We begin with a nanobody set against a DUF4160 domain-containing protein from the Terrabacteria group.

The target sequence, possibly one domain of that protein: MPTIAIFAGIIIRMYFLSGEHNPPHVHALYGEYAAAIAIKTRSLLDGHLPPGELGKVRRWMEAYEAELLEMWETQQFRRLPALGR

The starting nanobody: EVQLVESGGGLVQPGGSLTLSCAASGSSNNIDLMAWYRQAPGKKRELVAGIESDRKAFYMDSVKGRFTISRDNAKNSVYLQMNSLRAEDTAVYYCAAIGEDYSNYASDKFYWGQGTLVTVSS

In silico complex, binder last:
């Protein structure tokens, strides 16, 4: 299953199950923490991350919202860059 | 259920090399991501490197160019070749596997090994 970004020790993955009713979302992994975060609202759907890491994920998701929604709709996954310069 | 067993840790001088191994037991199953983490005393467990089932690998900047992750999907095993070791690499190294779990959307299921100690000391 695809890892779509890695930054600041955080792994971002995307997938969904057939018949899933959740809004478009990503999974963020940081050490022993895991969270599901909605793409459009950046709301925490389940799980936890430490606040600093959650903030980094939210800023990254804001920057790549269109690309994330495209990948969700098409199920054609690719790696997106970290927030850089 | 997946069980992970690490091996290969030990004492090494700065500039030395070690190879860590991790074998997943009971699994012809769908382990997707395998990764190495490490934890130095008093610090958080941190990601070191990971490798997807298609063997696409990634590394944290602190180890890029010095460490190489590889996997053998037939054996459900992951390896970490550690070269040019430094004192700051001293830590307990943990193997992790993230399996597919389709039961809910916080569904990534982490499996952790018991850890193997790497000490880099002059």
């Amino acid at each position: 299953m695809p890892t779509i970004a890695i930054f600041a020790g955080i792994i971002i993955r995307m997938y969904f199950l057939s018949g899933e009713h959740n809004p478009p979302h990503v999974h963020a992994l940081y050490g022993e923490y895991a969270a599901a975060i909605a793409i459009k609202t950046r709301s925490l759907l389940d799980g936890h991350l430490p606040p600093g890491e959650l903030g980094k994920v939210r800023r990254w998701m804001e920057a790549y919202e269109a690309e994330l929604l495209e990948m969700w709709e098409t199920q054609q996954f690719r790696r997106l860059p970290a927030l850089g310069r | 259920e997946v069980q992970l067993v690490e091996s290969g840790g030990g004492l090494v001088q700065p500039g030395g090399s070690l190879t860590l191994s991790c074998a997943a037991s009971g699994s012809s199953n769908n382990i997707d991501l395998m990764a190495w983490y490490r934890q130095a005393p008093g610090k958080k467990r941190e990601l070191v490197a990971g490798i997807e089932s298609d063997r696409k690998a990634f590394y944290m900047d602190s180890v890029k160019g010095r460490f190489t992750i590889s996997r053998d999907n037939a054996k459900n095993s992951v390896y970490l070749q550690m070269n040019s070791l430094r004192a700051e690499d001293t830590a307990v190294y943990y193997c992790a596997a993230i399996g597919e779990d389709y039961s809910n959307y916080a569904s990534d299921k982490f499996y952790w090994g018991q850890g193997t100690l790497v000490t880099v000391s002059s």

Every structure and outcome here came from computational prediction, and none was measured. Numbering runs sequentially along each chain and follows no antibody scheme.

The nanobody lay across the target's strands and neighbouring loops. In CDR1, D32 formed a salt bridge with target R13, and L33 rested on target I11 and R13. In CDR2, E52 hydrogen-bonded to target T3, F58 covered target I6 and I11, and K56 sat near the like charge of target R79. CDR3 reached across target Y15, H27, L29 and D46, and the framework added contacts of its own. This design was our first reference, the running best from which each variant was made.

## Variant 1

D32S+F58N+I98P+Y105P was expected to hurt binding badly. The variant could not be placed reliably, so we know only what the old residues did. Binder D32 had paired with target R13, F58 had covered target I6 and I11, and I98 had touched target L29. Removing those side chains while adding prolines to CDR3 may have been too much at once.

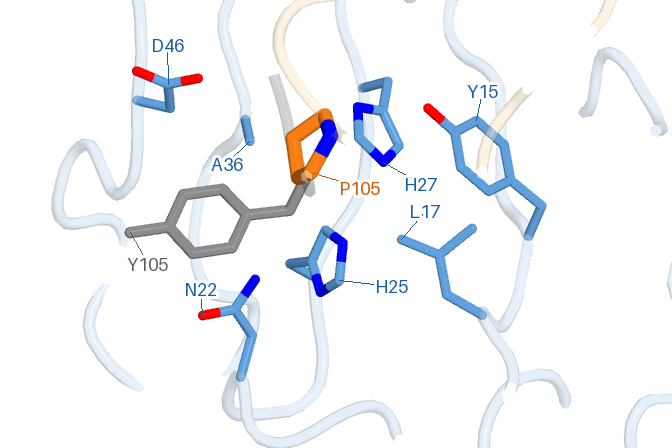
Y105P near target N22, H27 and D46, with the old side chain gray, the new one orange and target residues blue. These views use one predicted model apiece and draw its polar contacts as dashes; the discussion ignores those that don't recur across predictions.

## Variant 2

D32E+L33R+N104R+Y105F was also expected to hurt a great deal, and gave no dependable pose. Arginine at binder position 33 would bring a positive charge toward target R13, where leucine had made a nonpolar contact. That is a plausible cost, though it was not tested alone.

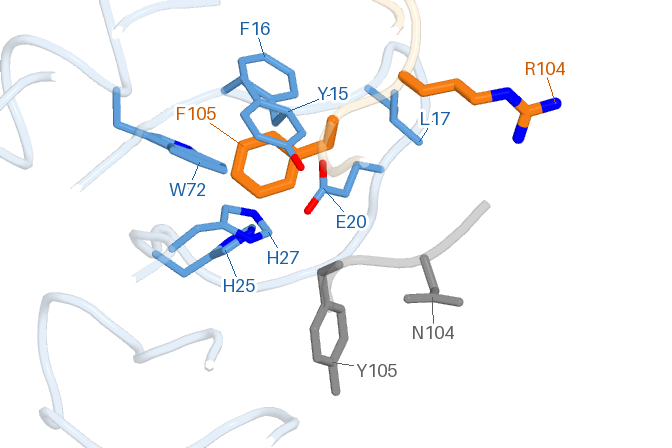
Y105F and N104R near target Y15, L17, E20 and H27, with the variant laid onto the earlier design's pose.

## Variant 3

With L33W+Y102R, the expected harm was again large, and the binder's placement was uncertain. Tryptophan may be too bulky for the space binder L33 occupied against target I11 and R13, but Y102R also removed a ring that had rested on target L17.

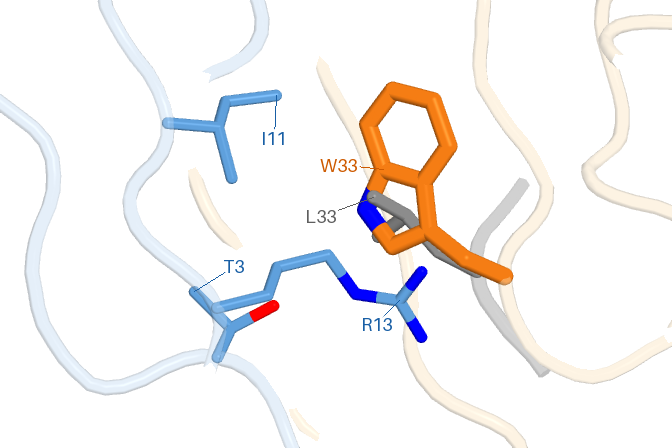
L33W beside target T3, I11 and R13.

## Variant 4

E100L+Y102L+N104I+S107N was expected to make little difference, so the reference stayed. Binder L100 kept the contact with target M1, L102 only grazed target L17, and I104 met target N22. Binder position 107 lost its hydrogen bond to target Y15, which suggests that the bond was dispensable or its loss offset.

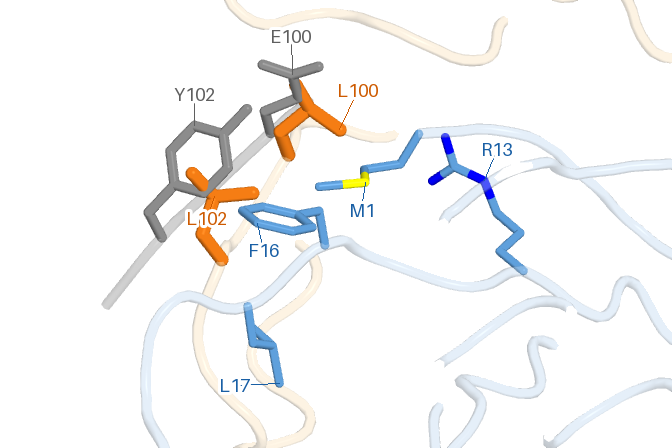
E100L and Y102L with target M1, R13, F16 and L17.

## Variant 5

E52D+A106F was expected to help, and became the reference. The shorter binder D52 kept the hydrogen bonds to target T3 while settling against target P2 and T3. At binder position 106, alanine had touched only target D46, whereas phenylalanine spread over target H25, A36, L45 and D46, and neighbouring binder Y105 shifted toward target L17. Closer packing at either site could explain the gain.

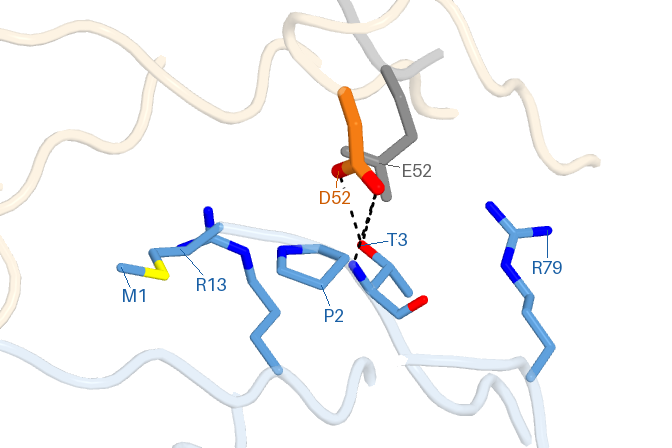
E52D with target P2, T3 and R13.

## Variant 6

D32Y+F58M was expected to hurt severely, and no trustworthy pose emerged. The mutations removed the binder's charged partner for target R13, along with a ring that by now spanned target T3, I6, I11 and R79. Flexible methionine may be a poor substitute for that flat surface, or tyrosine may have crowded its site.

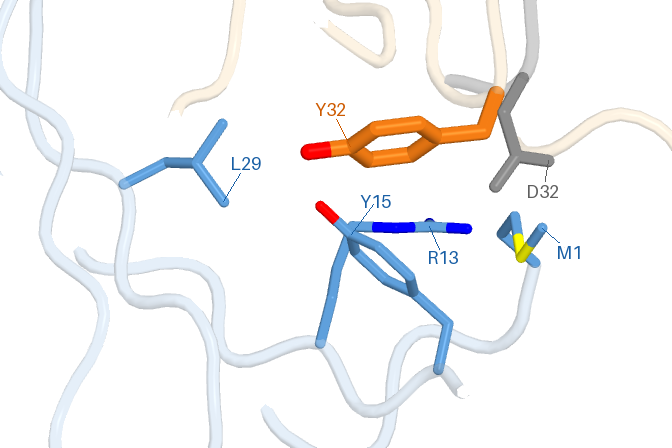
D32Y with target M1, R13, Y15 and L29.

## Variant 7

Next came E100L+S107R+F110I, which was expected to help and was carried forward. Binder R107 formed a salt bridge with target D46, which serine had only brushed. Binder L100 stayed against target Y15, now as a nonpolar neighbour, while I110 gave up most of the old ring's contact with target L29 and A34. The new charge pair is an appealing explanation, but the mutations share the credit.

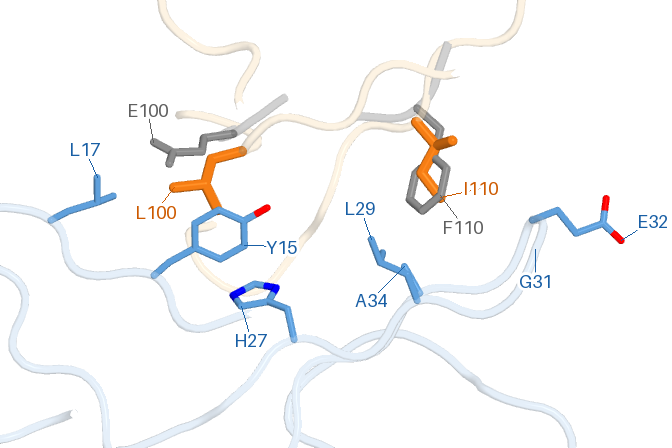
F110I and E100L with target Y15, L29 and A34.

## Variant 8

For D32G+S53R+F106N+I110V, expected binding hardly moved, and the reference was kept. Binder G32 lost the salt bridge to target R13, and positions 53 and 110 remained peripheral. Binder N106 left the patch around target L45 and made a backbone hydrogen bond to target Y15. Meanwhile, binder Y105 moved onto target N22, L45 and D46, so one ring may have covered for another.

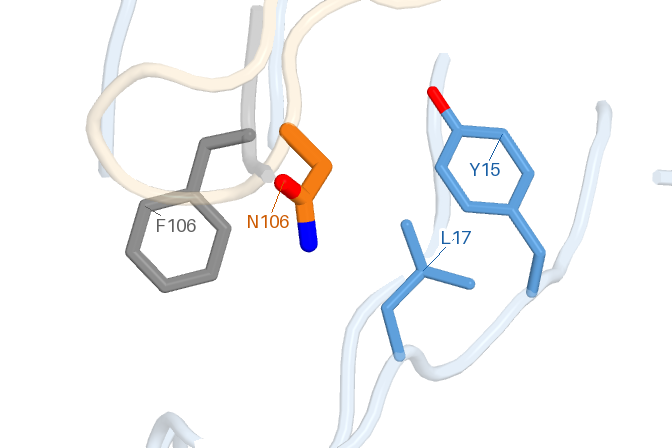
F106N with target Y15 and L17, with the old binder laid onto the new pose.

## Variant 9

K56S+Y105P+F106Y+D108V was expected neither to help nor to hurt, and was not kept. Binder Y106 covered the same patch as phenylalanine, and P105 still touched target L17. The hydrogen bonds from binder positions 105 and 108 to target H27 disappeared, as did the one from 108 to target Y15. Removing the binder's positive charge beside target R79 may have balanced those losses.

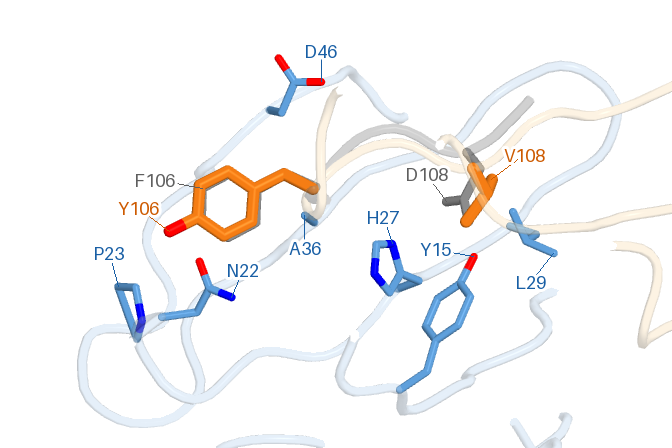
F106Y and D108V with target Y15, N22, H27 and D46.

## Variant 10

D52P+S53G+I98L+L100S was expected to hurt heavily. Binder L98 and S100 still touched target L29 and Y15, respectively, but P52 lost the hold on target P2 and T3, and nearby CDR2 contacts with target R79 went too. Proline cannot make aspartate's side-chain hydrogen bonds, and with a glycine beside it, it may have reshaped the loop.

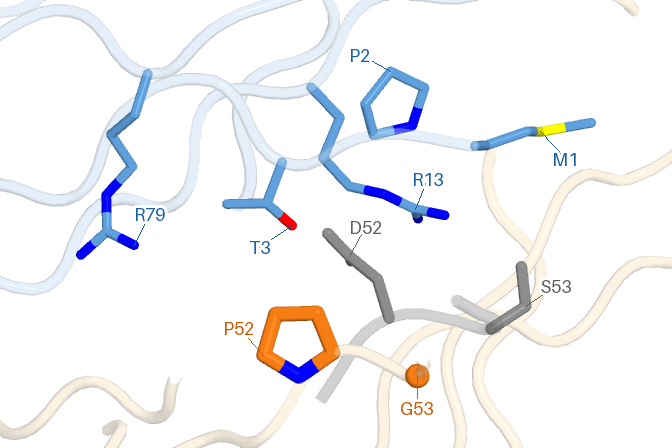
D52P and S53G with target P2, T3, R13 and R79.

## Variant 11

A57P+G99L+Y102L+Y105G left expected binding about level, and the reference stood. Binder P57 kept the backbone hydrogen bond to target R79, while L99 found no lasting partner. Binder L102 and G105 only skimmed target L17, and position 105 lost its bond to target H27. With binder F106 present, the neighbouring tyrosine appeared dispensable.

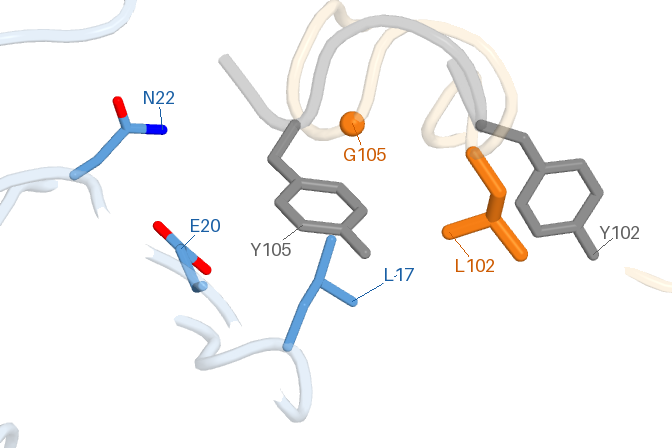
Y105G and Y102L with target L17, E20 and N22.

## Variant 12

L33Q+K56N+Y105R was expected to hurt. Binder Q33 stayed on target I11 and R13 and even added a hydrogen bond to target T3, but binder D52 lost its packing on target P2 and T3. The binder's backbone bonds to target R79 and H27 also vanished. A new hydrogen bond, it seems, need not repay what is disturbed elsewhere.

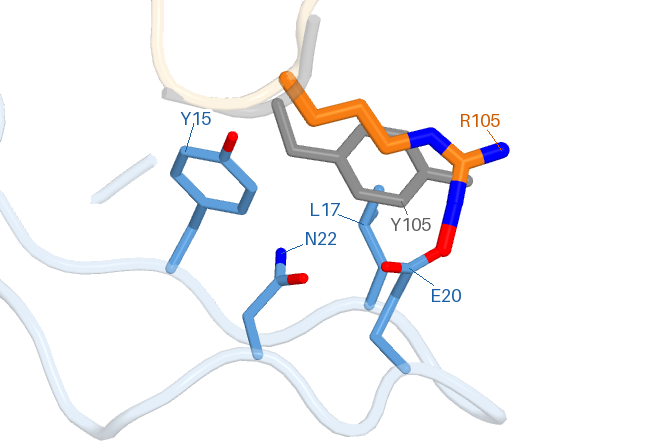
Y105R with target Y15, L17, E20 and N22.

## Variant 13

G99L+Y105L was expected to help, and this pair joined the reference. Like the tyrosine before it, binder L105 lay against target L17 and bonded through its backbone to target H27. Binder L99 had no consistent target contact, and binder D32 lost its salt bridge to target R13. The contacts do not explain this gain.

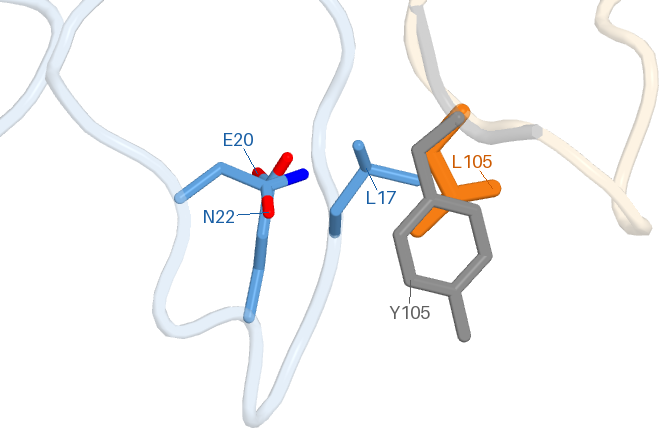
Y105L with target L17, E20 and N22.

## Variant 14

N29R+M34F+R55G+K56S was expected to help as well, giving a new reference. Binder positions 29, 34 and 55 had no lasting target contact before or after. Serine at 56 removed the like charge beside target R79, and binder D32 gained a backbone hydrogen bond to target R13. Less repulsion may have contributed, but K56S had also appeared in the neutral variant 9, so we cannot credit it alone.

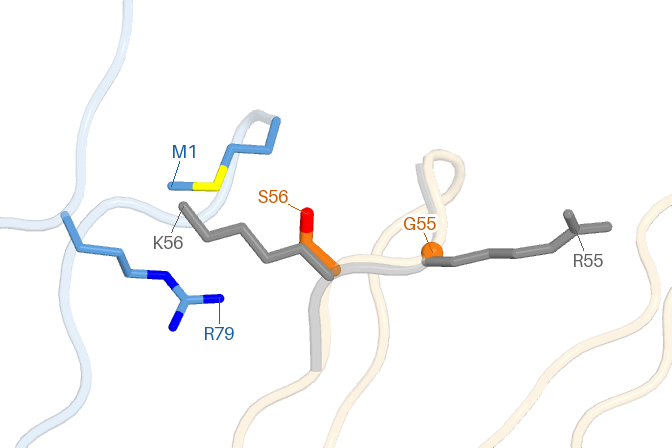
K56S and R55G with target M1 and R79.

## Variant 15

Together, I98V+L100T+L105D+F106Y were expected to hurt. Binder V98 still met target L29, and T100 added a hydrogen bond to target Y15, but D105 lost contact with target E20 and Y106 with target N22. Aspartate may be poorly suited to a place between the target's nonpolar L17 and acidic E20.

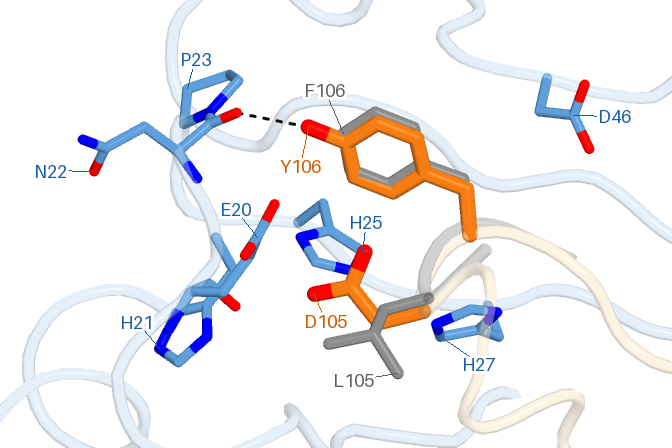
F106Y and L105D with target E20, N22, H25 and D46.

## Variant 16

L33H+S56G+L100T was expected to hurt sharply. Binder H33 only brushed target I11 and R13, G56 remained marginal, and T100 moved from target Y15 to M1. Target R13 lost its bonds to binder D32 and D52 and paired with binder D108 instead. As with the earlier replacements of binder L33, losing the leucine's fit may have mattered, though other mutations came with it.

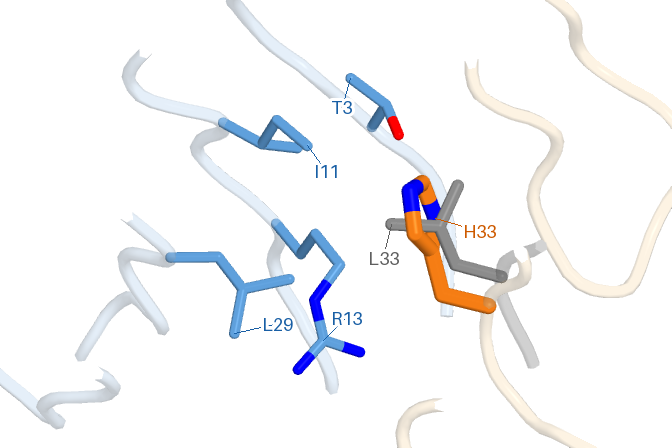
L33H with target T3, I11, R13 and L29.

## The resulting design

The overall best was variant 14, carrying N29R+M34F+E52D+R55G+K56S+G99L+E100L+Y105L+A106F+S107R+F110I. It was predicted to bind far better than the starting design, with a confidently modelled interface.

Its sequence: EVQLVESGGGLVQPGGSLTLSCAASGSSRNIDLFAWYRQAPGKKRELVAGIDSDGSAFYMDSVKGRFTISRDNAKNSVYLQMNSLRAEDTAVYYCAAILLDYSNLFRDKIYWGQGTLVTVSS

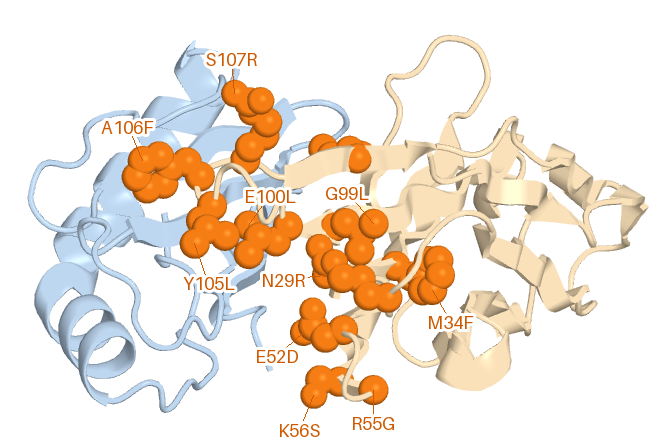
The whole final complex, with the target pale blue, the binder pale orange and side chains that differ from the start as orange spheres.

So what does this target want from a binder? Around target T3, I11 and R13, the predictions favored leucine at binder position 33, a short hydrogen-bonding aspartate at 52, and phenylalanine at 58. In CDR3, they favored leucines at 100 and 105 against target Y15 and L17, an aromatic ring at 106 over target H25, A36 and L45, and arginine at 107 opposite target D46. Binder I98 and D108 completed that surface, though a variant without D108 held level. Near target R79, a small neutral side chain at binder position 56 was well tolerated.

The predictions disfavored every variant that replaced binder L33 or F58, as well as those with proline at 52, a charge at 105, or a small polar residue at 100. Because mutations always came in groups, these preferences remain inferences. Taken together, they favored preserving the nonpolar contacts on the target's strands and adding packing and complementary charge at the surrounding loops.